Target, a 3-hydroxyacyl-ACP dehydratase from Reichenbachiella: MKALINRDRITEYIPQKAPIVMIDELLTCTDVEVISQLEVREDNMFVYEGEMTESGLIENIAQTVAAKAGYECHQQQIPVPLGFIGAVSKVSIVQRPKVGSKIRTTVTIKNDVMGIMIISGSSEEDGQPLAHCEMKIMIQQG

Starting antibody Fv: VH: QVQLVQSGAEVKKPGASVKVSCKAFGYTLTPHLIHWVRQAPGQGLEWVGWILFKNGITRYAQKFQGRVTMTRDTSISTAYMELSRLRSDDTAVYYCAREESLLLNAIGSWGQGTMVTVSS VL: DIQMTQSPSSVSASVGDRVTIACQASQYIMIFLNWYQQRPGKAPQLLIYAASNLHSGVPSRFSGSGSGTDFTLTINSLQPEDFATYYCQQDLDDPYTFGGGTKLEIK

Computed backbone of the complex, before any changes:
Amino acid sequence: MKALINRDRITEYIPQKAPIVMIDELLTCTDVEVISQLEVREDNMFVYEGEMTESGLIENIAQTVAAKAGYECHQQQIPVPLGFIGAVSKVSIVQRPKVGSKIRTTVTIKNDVMGIMIISGSSEEDGQPLAHCEMKIMIQQG
Amino acid sequence: QVQLVQSGAEVKKPGASVKVSCKAFGYTLTPHLIHWVRQAPGQGLEWVGWILFKNGITRYAQKFQGRVTMTRDTSISTAYMELSRLRSDDTAVYYCAREESLLLNAIGSWGQGTMVTVSS
Amino acid sequence: DIQMTQSPSSVSASVGDRVTIACQASQYIMIFLNWYQQRPGKAPQLLIYAASNLHSGVPSRFSGSGSGTDFTLTINSLQPEDFATYYCQQDLDDPYTFGGGTKLEIK
């Protein structure tokens, strides 16, 4: 019901801009858990033949992680450090969501050592799993 | 001290199925990803697949696709691997193994192994 | 699939010797390489994770090095309990492949 970041401001907290924005709202952002929401729309660039692609589901997870960094750094009034996805692993796509679906994505921060952040991301629709993956994110140290 | 205890040795005929269990003691498996790894006699280690214990999502090695099923029972902290249409070259020790996020996903705990012998 | 090539397949050595074991990945795996020790009749046990980090309780005579595609396990001053088979494993992506193993035997 109440989002930490609504759709009209989400692009202030991630580096992506239209048309490649893959999250609408940031719902939860703690040290270990991030939750976002997205409605699948016909004009989304990852929608093909009425369904969101596997790549879209992975991008949605990645942007959920990016929103955490943007939110936390914005609150501290510091610049967001550069990061990139070094690996995507443990990928399982259970179902591709259709246009009109609302995707809830949960990211868990598993560990952050040696400049490598490991996250686990899962997306669902109405409690039904859509996708899961793990990402190894490399954080630039200046 | 982490303990994964597996079910006992099995002798099966070709064409049968086997179901191996792996029970955690001293902690839950809920936040963990469980791997299954096998080792034929005198051979190396071969990855079979993984199951995410919390929600049951799985991934299997290509050679086992269609013959292996991994499941879990969260109420008793137990993971299962079932292998069907057994062949003599499925004779191996089958290990369950717990991935540790604090070890950057290395396997920090192994079950004792379950010998499965497939013979005529 | 990422293939792991381990060499040598076996080595004979004496107590007190220094032994090195090599592992090569068929593609870039950064530092996502683990080393396991398997004593006869036992399950494998973790020695080293993320190429160079010793697991809790592993003696300091064990060390790992490398990144990218080429990795090395080194055992300094070999002890009787070190006679075992050693496996490398990549955990960048599934299938989580193992090297073929190196059997370390007493000379």

Residues are numbered sequentially along each chain. Antibody residues are marked heavy or light, and unmarked residues belong to the target.

The site lies mostly on strands. It includes the charged K90, K110, E134 and K136, the polar S89, N111 and H132, and the nonpolar A87, V113, I116, I118 and M138. All structures and outcomes here come from computation, and none from an assay. The starting Fv, the first parent sequence, has no reliably predicted position on the target.

## Round 1: CDR-H2 and CDR-L3

The binder bearing heavy L52W + light D91Y + light D93N is predicted to stick to the target less well than the parent sequence. The mutations add two aromatic side chains and remove two negative charges. Neither design docks convincingly, so contacts cannot explain the loss.

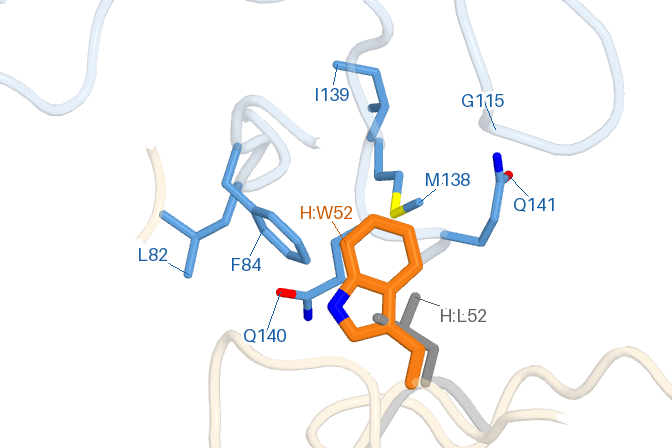
Heavy L52W near target F84, M138 and Q140, with the old binder laid onto the new pose, the old side chain gray, the new one orange and target residues blue. In every panel, a dashed line is a polar contact in that particular model; the description keeps to bonds found in a majority of the models.

## Round 2: Rearranged charges

In the heavy E99Q + heavy S101D + light I31R + light D91E variant, the modelled interaction is weakened. The pose remains uncertain, and the loss cannot be assigned to any one mutation.

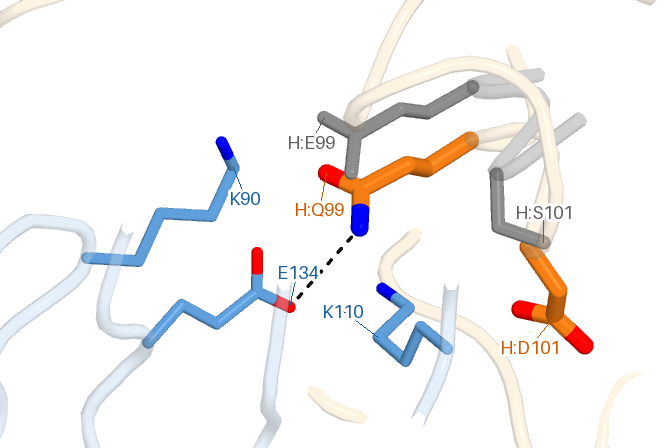
Heavy E99Q + heavy S101D with target K90, K110 and E134.

## Round 3: Heavy position 50

Heavy W50Q is a predicted loss for binding. Since this CDR-H2 mutation comes alone, it shows that tryptophan is preferred here to the smaller, polar glutamine, although no dependable pose shows why.

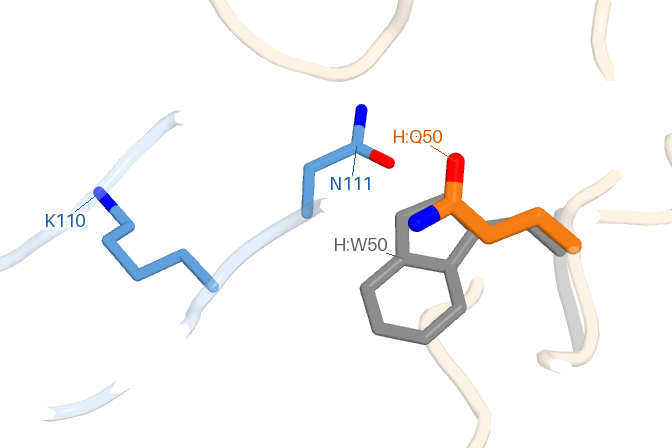
Heavy W50Q near target K110 and N111, with the old binder laid onto the new pose.

## Round 4: Heavy position 33

The CDR-H1 mutation heavy L33Y greatly strengthens predicted binding. A definite pose now emerges, in which the tyrosine rests against target K90, H132 and E134 and hydrogen-bonds to the last two. Its ring can support a lysine's hydrocarbon stem while its hydroxyl engages polar neighbours. Leucine has no polar group to offer, which probably accounts for the difference. This variant becomes the parent sequence.

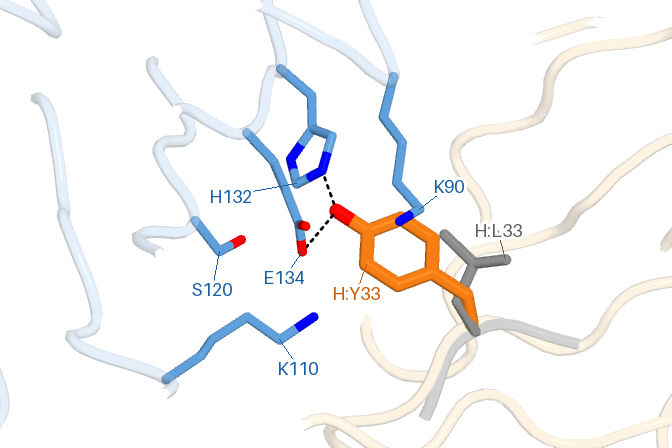
Heavy L33Y with target K90, K110, H132 and E134.

## Round 5: Smaller side chains in four loops

The binder bearing heavy Y33L + heavy I57V + heavy N105T + light F32N is expected to hold the target far less well than the parent sequence. It no longer docks reliably. In the parent, heavy I57 touches H132, heavy N105 hydrogen-bonds to K110 and E134, and light F32 lies against K136. Removing the tyrosine could be enough to explain the loss, but the other mutations may contribute.

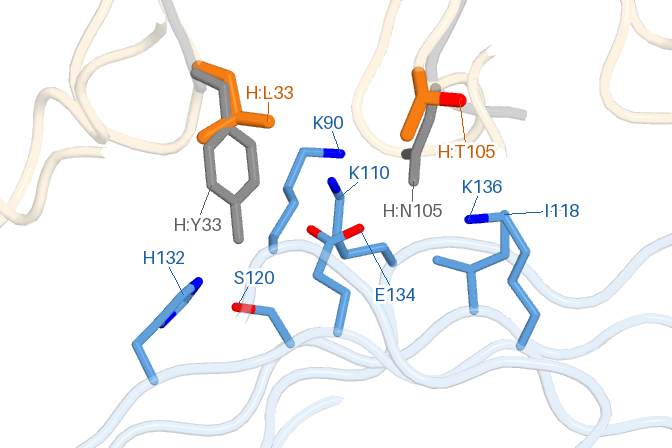
Heavy N105T + heavy Y33L, laid onto the parent's pose, with target K90, K110, H132 and E134.

## Round 6: CDR-H3 and light position 92

In the heavy S101D + heavy L102W + light L92P variant, the computed interaction is strengthened. Heavy S101 meets K110 and has a backbone hydrogen bond to N111. The aspartate lies against both and hydrogen-bonds to N111, and its charge may suit the nearby lysine. Heavy W102, like the leucine, only grazes the target, while light P92 loosens the contact with A87.

Elsewhere, heavy L104 gains a backbone hydrogen bond to K136, and heavy N105 trades contact with I118 for K136. The benefit may lie partly in this resettling. All three mutations are carried forward.

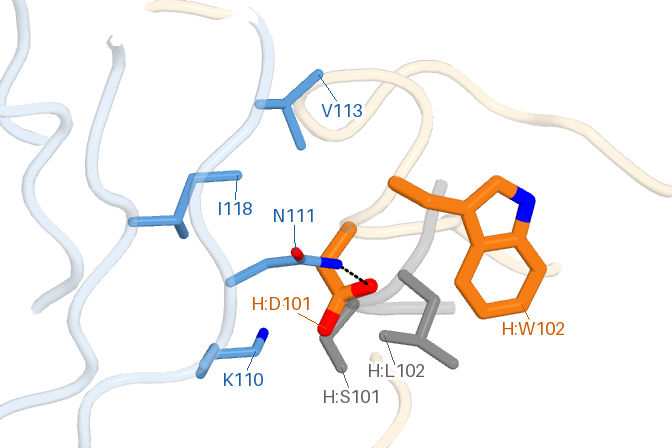
Heavy S101D + heavy L102W with target K110, N111 and V113.

## Round 7: CDR-H3 and CDR-L3

Heavy D101S + heavy W102Y + light D91N + light P92L is a predicted gain for binding over the parent sequence. The restored light L92 sits against A87 and K136, with a backbone hydrogen bond to the lysine, while light N91 gives up the aspartate's salt bridge to K136. Heavy S101 keeps contact with K110, and heavy Y102 only brushes N111.

Target K110 also gains a salt bridge from heavy E99 and a hydrogen bond from heavy N105, although heavy L104 loses its bond to K136. Better pairing around K110 may outweigh the losses, but no mutation is isolated. This variant becomes the parent sequence.

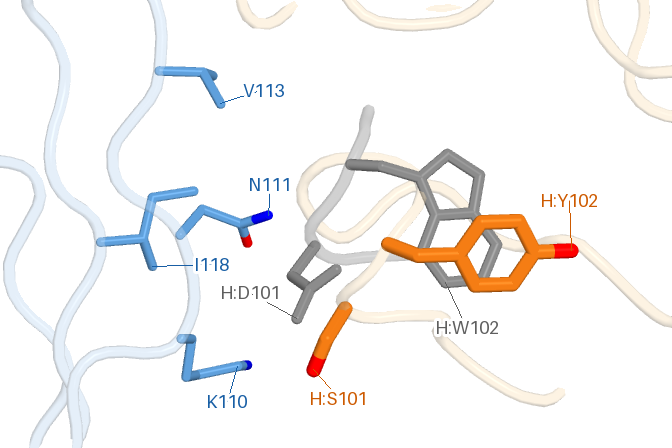
Heavy D101S + heavy W102Y with target K110, N111 and V113.

## Round 8: The first and third loops of both chains

The combination heavy T30L + heavy L104F + light M30F + light L92D greatly weakens predicted binding. Heavy position 30 makes no lasting contact in either form. Heavy F104 keeps V113 and I118 but exchanges N111 for M114 and I116. Light F30 and light D92 both lose touch with K136, and K110 loses its bonds to heavy E99 and heavy N105. The new nonpolar contacts apparently cannot make up for disengaging these lysines.

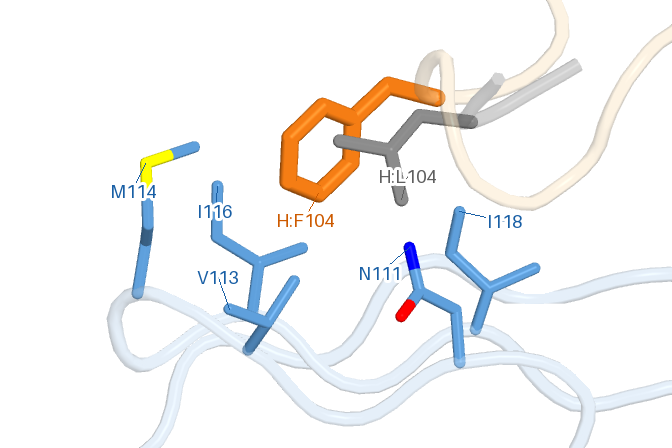
Heavy L104F with target N111, V113, M114, I116 and I118.

## Round 9: Polar for aliphatic

The binder bearing heavy L52T + light I31Q + light L92D is predicted to stick far less well than the parent sequence. Heavy position 52 skims H132 either way. Light Q31 loosens the isoleucine's contact with I116. Light D92 keeps the backbone hydrogen bond and adds a salt bridge to K136, but loses the leucine's packing against A87 and K136. A charge pair, which must shed water to form, may be a poor substitute for this nonpolar contact.

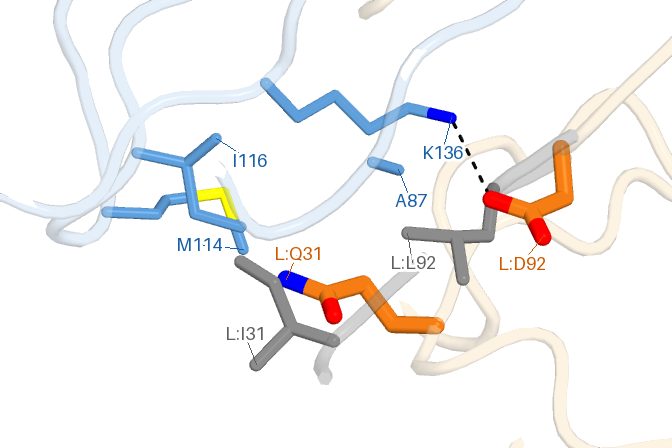
Light L92D + light I31Q with target A87, M114, I116 and K136.

## Round 10: CDR-H1 and CDR-H3

In the heavy Y33N + heavy S101P + heavy L104F + heavy N105F variant, the modelled interaction is much weakened. No trustworthy pose remains. Asparagine is probably too short to reach the tyrosine's partners, and the ring of heavy F105 cannot reproduce the hydrogen bonds to K110 and E134. The separate costs are unknown.

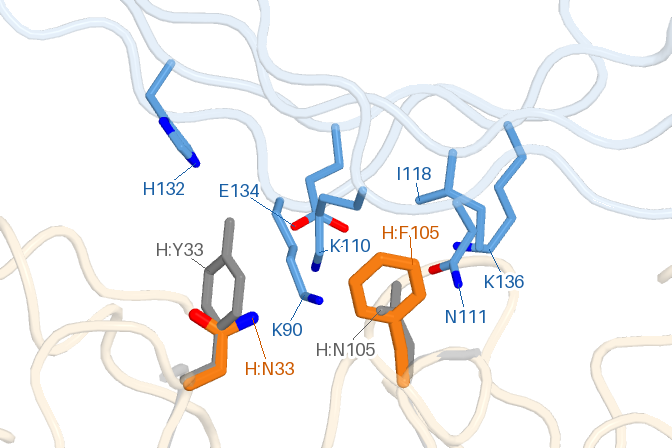
Heavy N105F + heavy Y33N, laid onto the parent's pose, with target K90, K110, H132 and E134.

## Round 11: Around target K90

Heavy Y33D + heavy W50Y + light L92V is roughly neutral for predicted binding. Heavy D33 replaces the tyrosine's hydrogen bonds with salt bridges to K90 and K110, though it sits near the like charge of E134. Heavy Y50 preserves the aromatic contact with K90. Light V92 loses K136, and K110 loses its bonds to heavy E99 and heavy N105. The new salt bridges plausibly offset these costs, suggesting a second way to engage the charged cluster. The parent sequence is retained.

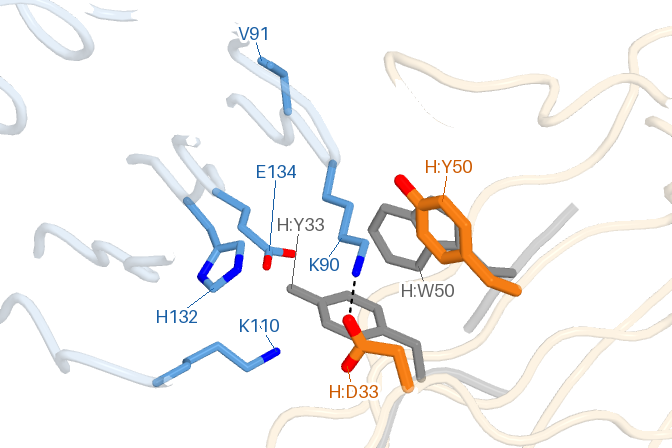
Heavy Y33D + heavy W50Y with target K90, K110, H132 and E134.

## Round 12: All three heavy loops

The heavy-chain set Y33L + L52I + N105Y greatly weakens computed binding. The pose again becomes uncertain. Heavy L52 is marginal in the parent, whereas heavy Y33 and heavy N105 both hydrogen-bond to E134, so their replacement is the likelier cause.

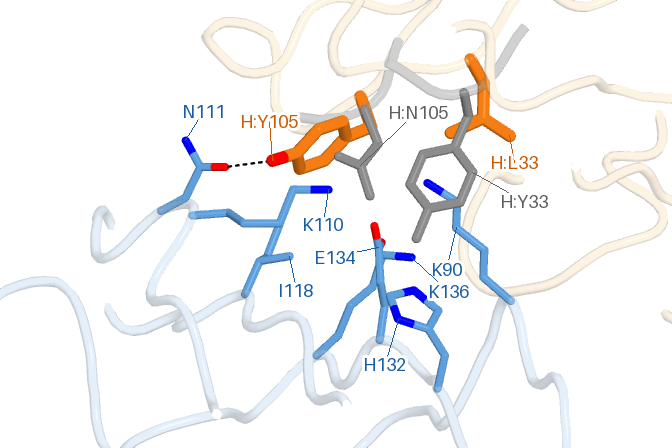
Heavy N105Y + heavy Y33L with target K90, K110, H132 and E134.

## Round 13: CDR-H3, CDR-L2 and CDR-L3

The binder bearing heavy L104F + heavy N105Q + light H55E + light L92D is expected to hold the target less well than the parent sequence. Heavy Q105 touches I118 instead of bonding to K110 and E134, suggesting that an extra methylene misplaces the amide. Heavy F104 trades N111 and I118 for M114, and light D92 retains only the backbone bond to K136. Light position 55 has no stable contact before or after. The salt bridge from heavy E99 to K110 is also lost.

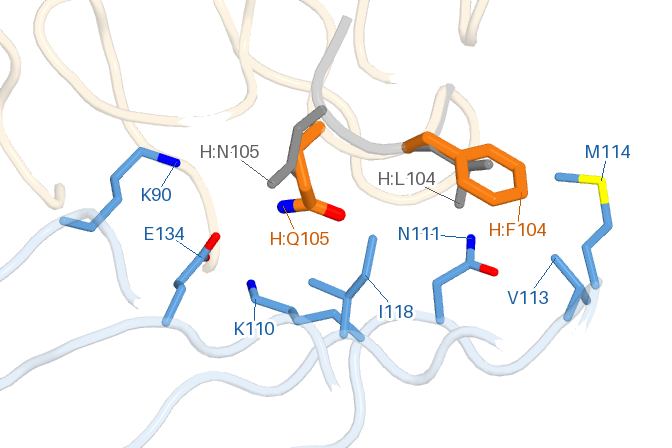
Heavy N105Q + heavy L104F with target K110, V113, M114, I118 and E134.

## Round 14: CDR-H2, CDR-H3 and CDR-L3

In the heavy I57V + heavy L103S + heavy L104F + light L92D variant, the predicted interaction is weakened. Heavy position 57 shifts from H132 to V94 and P129, while heavy position 103 still has no lasting contact. Heavy F104 loses I118, light D92 again exchanges packing for a salt bridge to K136, and light F32 leaves I116. Poorer coverage of the nonpolar patch is a plausible cause.

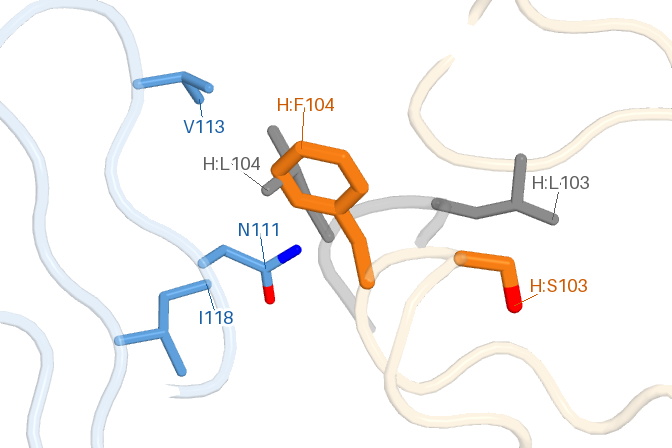
Heavy L104F + heavy L103S with target N111, V113 and I118.

## The resulting design

The best design is that of round 7: VH: QVQLVQSGAEVKKPGASVKVSCKAFGYTLTPHYIHWVRQAPGQGLEWVGWILFKNGITRYAQKFQGRVTMTRDTSISTAYMELSRLRSDDTAVYYCAREESYLLNAIGSWGQGTMVTVSS VL: DIQMTQSPSSVSASVGDRVTIACQASQYIMIFLNWYQQRPGKAPQLLIYAASNLHSGVPSRFSGSGSGTDFTLTINSLQPEDFATYYCQQNLDDPYTFGGGTKLEIK

It differs from the start by heavy L33Y + heavy L102Y + light D91N and is predicted to bind far better, with moderate confidence in the modelled interface.

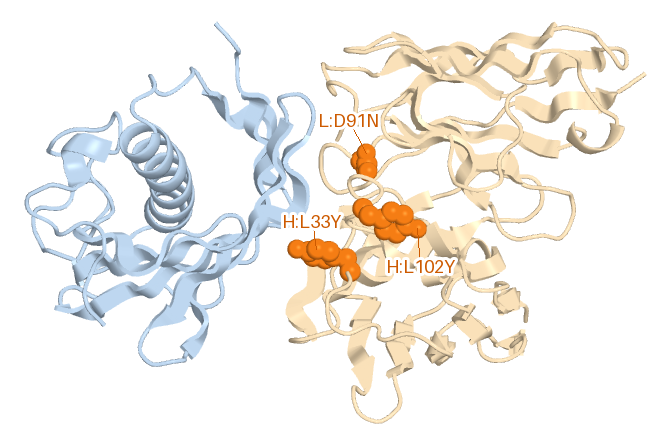
The whole final complex, with the target pale blue, the binder pale orange and the side chains that differ from the start as orange spheres.

## What the target asks of a binder

The predictions favor well-placed polar partners for target K90, K110, H132 and E134. Tyrosine at heavy 33 is the only gain shown by a lone mutation, and aspartate there is tolerated in one combination. Around it, the modelled interface uses an aromatic residue at heavy 50 against K90, heavy I57 against H132, an acid at heavy 99 bridging both lysines, and the short amide of heavy N105 linking K110 and E134.

Across A87, V113, I116, I118, M138 and K136, the predictions favor nonpolar side chains, supplied by heavy L104 and by light M30, I31, F32 and L92. A salt bridge to K136 appears dispensable.

They disfavor leucine at heavy 33 and glutamine at heavy 50. Replacements of heavy N105, phenylalanine at heavy 104 and aspartate at light 92 also look best avoided: every variant carrying one has weaker predicted binding than its parent, although none of these mutations is tested alone.